Q: How does a binder grip a site that mixes greasy side chains with exposed backbone needing hydrogen-bond partners? The target is a LysM domain-containing protein from flowering plants (Mesangiospermae), possibly a single domain of it.

Target sequence: MADGAFFANQKKISPTPQCEAVYGVQAGDTCSGITQMFKLATKLFSDLNPNLVCDKLFVGQWVCTDGEFSS

Starting 94-residue minibinder: NESVVERVARRLRKEMNKEKATNLMVRFQMVVIKELEKAGLPDEAAKRNEAKMKELKAQGLSYKEKMIELAKLVLEMLQEKGVDVEEILDEALQ

Co-folded model of the target and the binder:
């Protein structure tokens, strides 16, 4: 039904993350530990945190721990 | 005379008091990580932030203020490498 509109706005149909909560990384944290702590699916965590590289987490890094995608 | 980093930190604190500040914080962090990688600084930033956090915990600062002070330290490192740190915040606000 709205295919023409989506076609005209291809760039805008990319989801934009909507972050609801931010956590500051603490010494010893890992992505696995954080996702377990906040009960997050690994893919959702990755999608909410663009450019995050799990083996390069650092103390004080801001990571999104709750959210969704909307456009 | 306010330094560029202090001005960016002041602006960031102001934005953190607004609705949907978490979206800005994630975008800000995304840009910071990109610039750290380009400057070859991520390991050094991690070392300094870990040491700085120990100091900040001793000062009794709020969680929000500790997050800001760590961000300021990283912004100072990037500025020393010639990065336009005010542009980092401007990009995150777009």

A: This helical binder lays nonpolar side chains against target W62, F58 and V59, and hydrogen-bonds to the target backbone nearby. Every structure, gain and loss described here is a computational estimate, not a measurement. Each candidate is compared with the parent sequence, the best design up to that point.

Q: Is N23L/L36F affinity-enhancing, affinity-reducing or neutral?

A: Strongly affinity-reducing, by prediction, with no reliable pose. Binder N23 hydrogen-bonds to target Q18 and the C19 backbone, which leucine's side chain cannot do. Binder L36 rests against target F58, where phenylalanine may crowd. Either edit could be responsible.

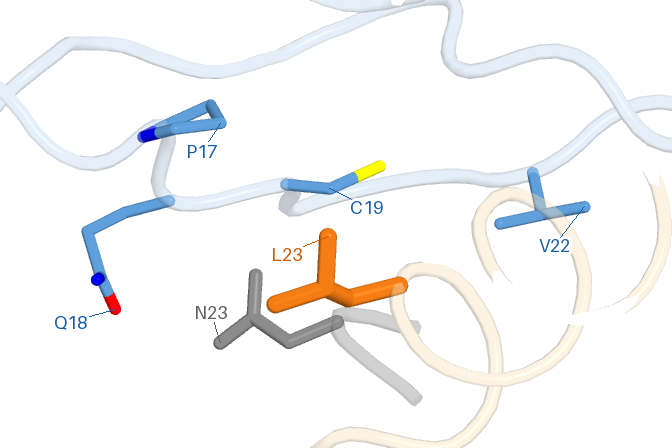
N23L overlaid on the parent pose near target Q18 and C19, with the old side chain gray, the new one orange and target residues blue. These views use one predicted model apiece and draw its polar contacts as dashes; the description keeps to bonds found in a majority of the models.

Q: How does F28M/N49D affect affinity?

A: Predicted affinity falls sharply, and the binder's placement becomes uncertain. Binder F28 lies against target W62, and binder N49 hydrogen-bonds to the target V59 backbone. Losing an aromatic ring and bringing a charge to that backbone may both cost something.

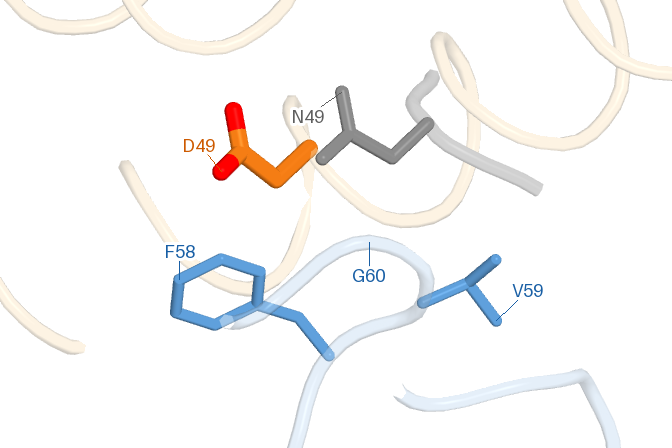
N49D beside target F58, V59 and G60.

Q: Would T22E/M25P/N49Q be a step backward?

A: Yes, modelled binding worsens greatly, leaving no dependable complex. Binder T22 sits along target C19 to V22, and binder M25 touches target V22 and W62. Proline probably disturbs the second helix, though the longer side chains at 22 and 49 could also interfere.

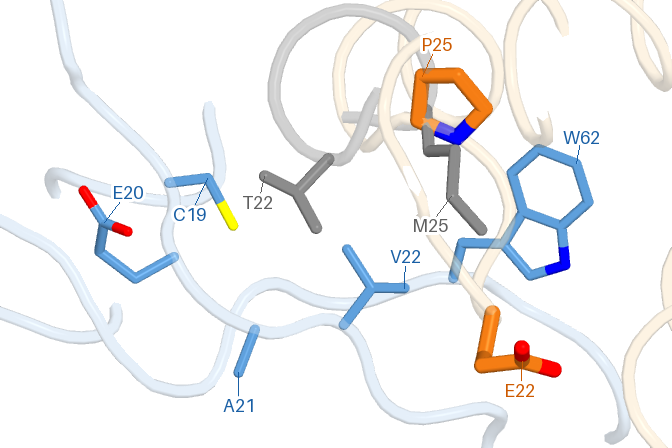
T22E and M25P overlaid on the parent pose near target C19, V22 and W62.

Q: Which direction does binding move with K20E/V26A/E50P?

A: Steeply downward in the prediction, and the new contacts are unresolved. Binder V26 covers target C19 and C64, which alanine would do less well. Proline replaces binder E50, a contact for target V59, and may bend the third helix. Binder K20 only grazes the target.

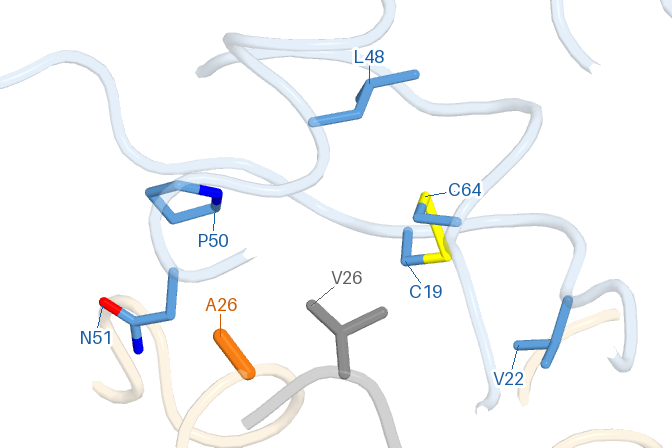
V26A near target C19, P50 and C64.

Q: How would you classify T22G/N49G/Y63H?

A: Affinity-reducing, as computed, without a settled pose. Binder T22, N49 and Y63 hydrogen-bond to the backbone of target C19, V59 and G24, respectively. The glycines may loosen their helices, and histidine may lack tyrosine's reach.

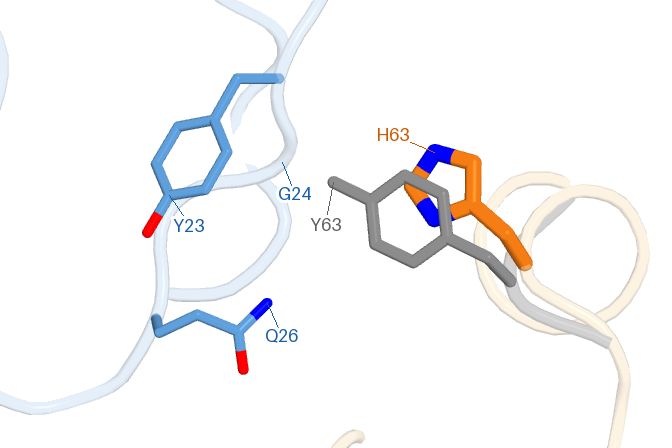
Y63H overlaid on the parent pose near target Y23, G24 and Q26.

Q: What is the effect of K20Y/M30H/E50L?

A: Expected affinity decreases, and no trustworthy arrangement emerges. Binder M30 lies over target P50 and N51, where a rigid, polar histidine may fit less well. Its effect cannot be separated from those of the other edits.

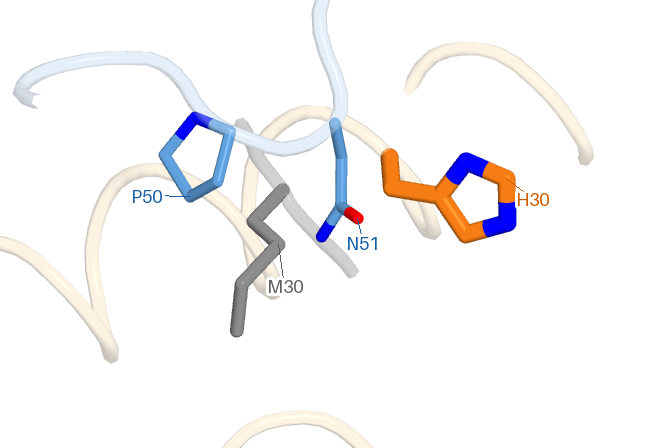
M30H beside target P50 and N51.

Q: Does F28V/N49I set the binder back?

A: Yes, predicted binding is far worse, with the docking uncertain. Valine offers target W62 less surface than binder F28 does, and isoleucine has no polar group for the target V59 backbone. Both are also beta-branched, which may suit these helical positions poorly.

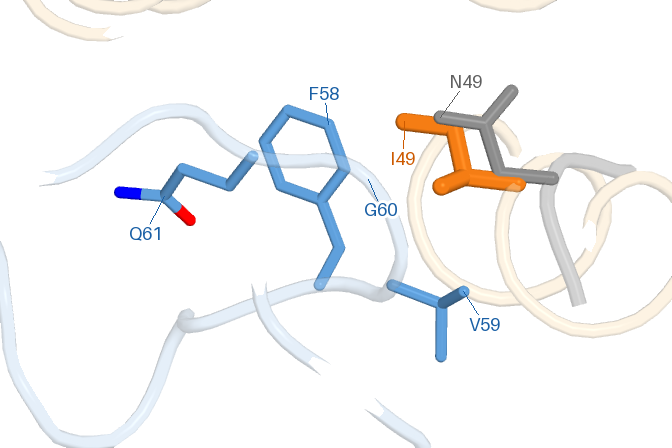
N49I overlaid on the parent pose near target F58 to Q61.

Q: Where does M30N/N49D take binding?

A: Far downward in the model, which cannot place the binder reliably. Asparagine shortens the binder side chain covering target P50 and N51. Aspartate at binder position 49 again accompanies a large loss, which is suggestive, but it has not appeared alone.

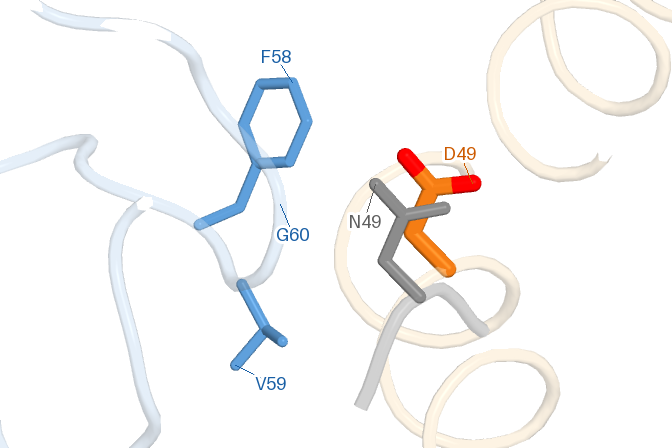
N49D with target F58, V59 and G60.

Q: Which class does K57Q/L70I fall into?

A: It is predicted to reduce affinity, and its pose is unclear. Binder K57 only brushes target Q26, as binder L70 does target V59 and G60. These faint contacts do not explain the loss.

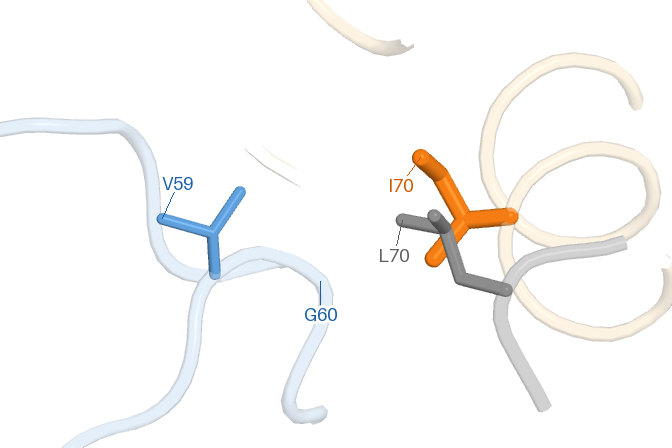
L70I beside target V59 and G60.

Q: Evaluate the effect of T22S/I33L/N49S on affinity.

A: Computed affinity increases, making this the parent sequence. Binder L33 settles against target N51, which isoleucine hardly reached, and binder V74 now meets target F58. Both serines lose their predecessors' hydrogen bonds to the target backbone in this model, although binder S22 still touches target C19 and E20. Smaller side chains may let the helices seat better, but no single edit can take the credit.

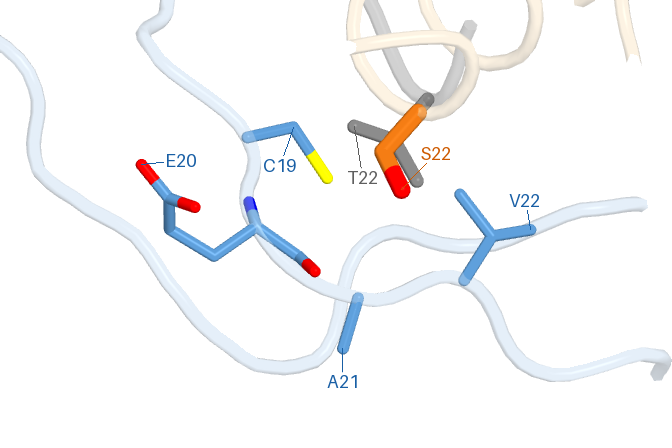
T22S along target C19 to V22.

Q: Would M30F/L33W be a step backward from there?

A: Yes, a large one in predicted binding, with no credible pose. Binder M30 and L33 both sit by target N51, so two bulky rings may overfill that space.

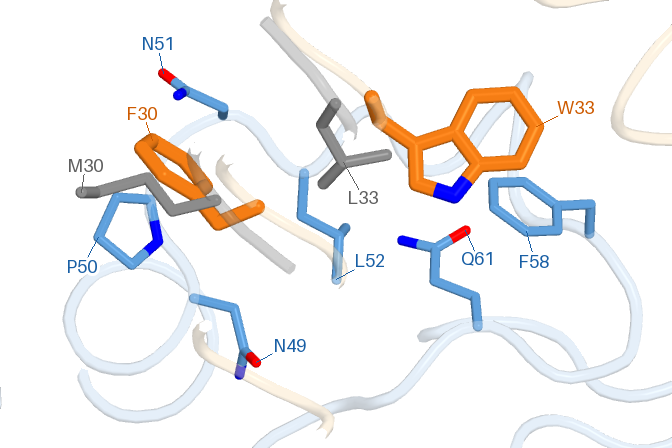
M30F and L33W overlaid on the parent pose near target P50, N51 and L52.

Q: Which way does binding go with N23L/L33S?

A: Sharply downward, by prediction, and the complex is poorly defined. Binder position 23 loses the amide that bonds to the target C19 backbone, while serine offers target N51 less surface than leucine. Both candidates carrying N23L fare badly, hinting that the amide matters.

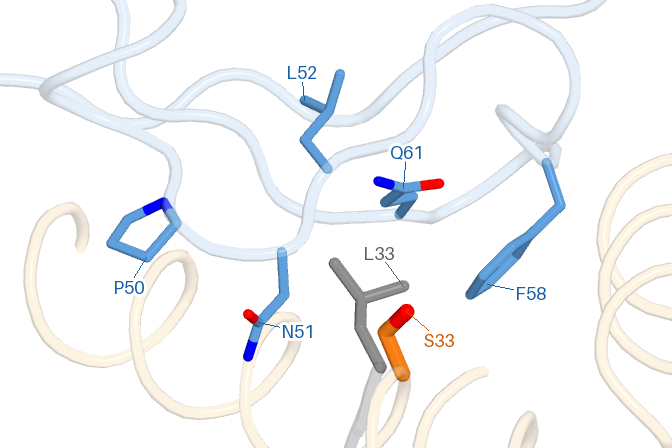
L33S overlaid on the parent pose near target N51, L52 and F58.

Q: Classify F28W/A46Y for me.

A: Strongly affinity-reducing in the model, with no firm placement. Binder F28 contacts target W62, and binder A46 contacts target F58. Enlarging side chains that already touch the target may push the surfaces apart.

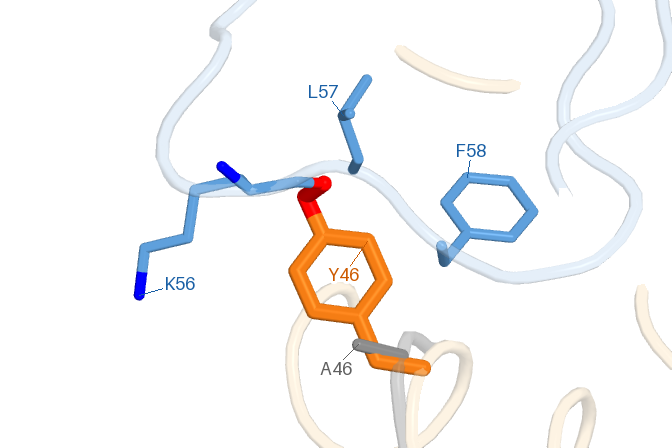
A46Y beside target K56, L57 and F58.

Q: What does K57E/L70T do to affinity?

A: Predicted affinity increases, and this becomes the parent sequence. Binder position 57 has no persistent target contact before or after. Binder L70 had come to rest against target V59 and G60, whereas threonine only skims G60. A small polar group may suit that backbone better, but the contacts do not account for the gain.

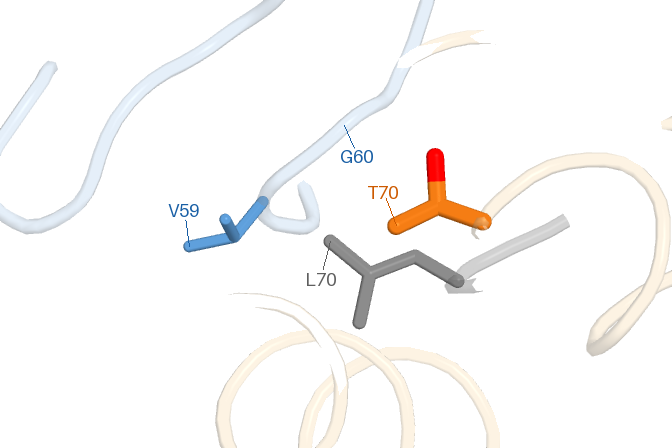
L70T beside target V59 and G60.

Q: Is K34R/A45I a step backward?

A: No, a predicted step forward, and both edits join the parent sequence. Binder I45 reaches target F58, where alanine made no lasting contact. Binder position 34 stays at the fringe of target N51. Meanwhile, binder A46 loses its packing with target F58, and binder M30 with target N51. The new hydrophobic contact plausibly drives the gain, though it is not isolated.

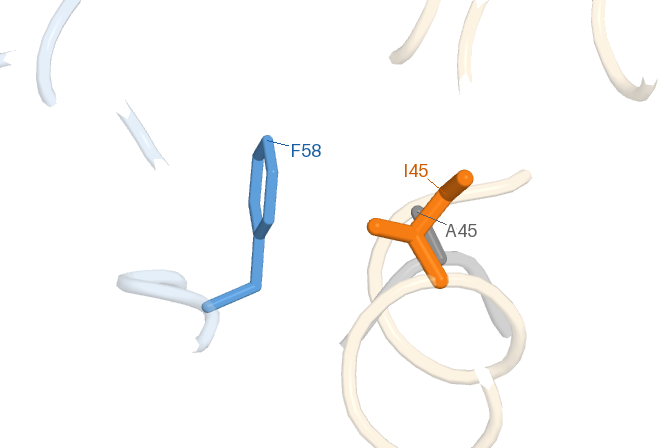
A45I beside target F58.

Q: Which direction does binding move with S22D/L33S?

A: Downward, as computed, so neither edit is kept. Binder D22 spreads along target C19 to V22 but lacks the hydrogen bond to the C19 backbone that serine makes in the current parent sequence. Its charge may also repel target E20. Binder S33 keeps contact with target N51 but loses target L52. Renewed packing of binder M30 against target N51 apparently does not compensate.

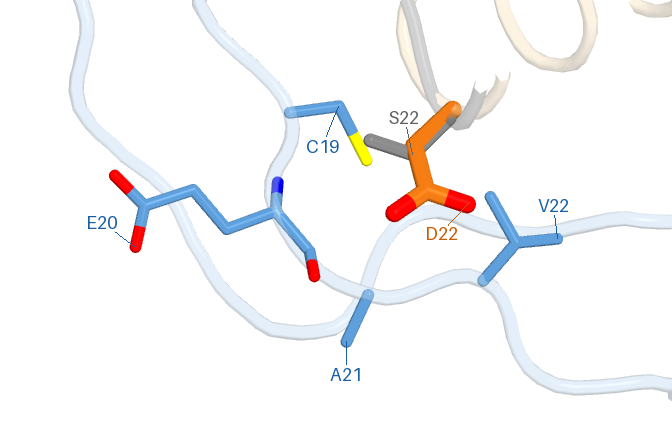
S22D along target C19 to V22.

Q: Which design comes out best overall?

A: The one carrying T22S/I33L/K34R/A45I/N49S/K57E/L70T, which is predicted to be far better than the start and has a confidently modelled interface.

Its sequence: NESVVERVARRLRKEMNKEKASNLMVRFQMVVLRELEKAGLPDEIAKRSEAKMKELEAQGLSYKEKMIETAKLVLEMLQEKGVDVEEILDEALQ

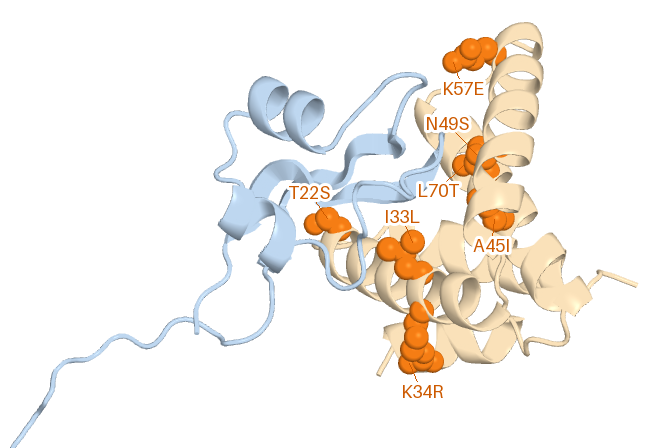
The whole final complex, with the target pale blue, the binder pale orange and side chains that differ from the start as orange spheres.

Q: What does this target want from a binder?

A: The predictions favor nonpolar cover for two aromatic residues: binder L12, M25, F28, M67 and A71 around target W62, and binder L36, I45 and V74 around target F58. Medium-sized hydrophobic side chains suit the neighboring surface, with binder V26 on target C19 and C64, binder M30 on target P50, and binder L33 on target N51 and L52.

They also favor uncharged polar partners for the backbone. In the best design, binder S22 and N23 bond to target C19, while binder Q29, S49, Y63 and T70 bond to target W62, V59, G24 and G60, respectively. Small hydroxyl side chains suit binder positions 22, 49 and 70, and binder E37 adds a salt bridge to target K56.

Because the edits come in groups, the warnings are inferences. On the binder, the predictions disfavor proline or glycine in the contacting helices, acids at 22 or 49, leucine at 23, replacement of F28, serine at 33, and bulky rings at 30, 33 or 46.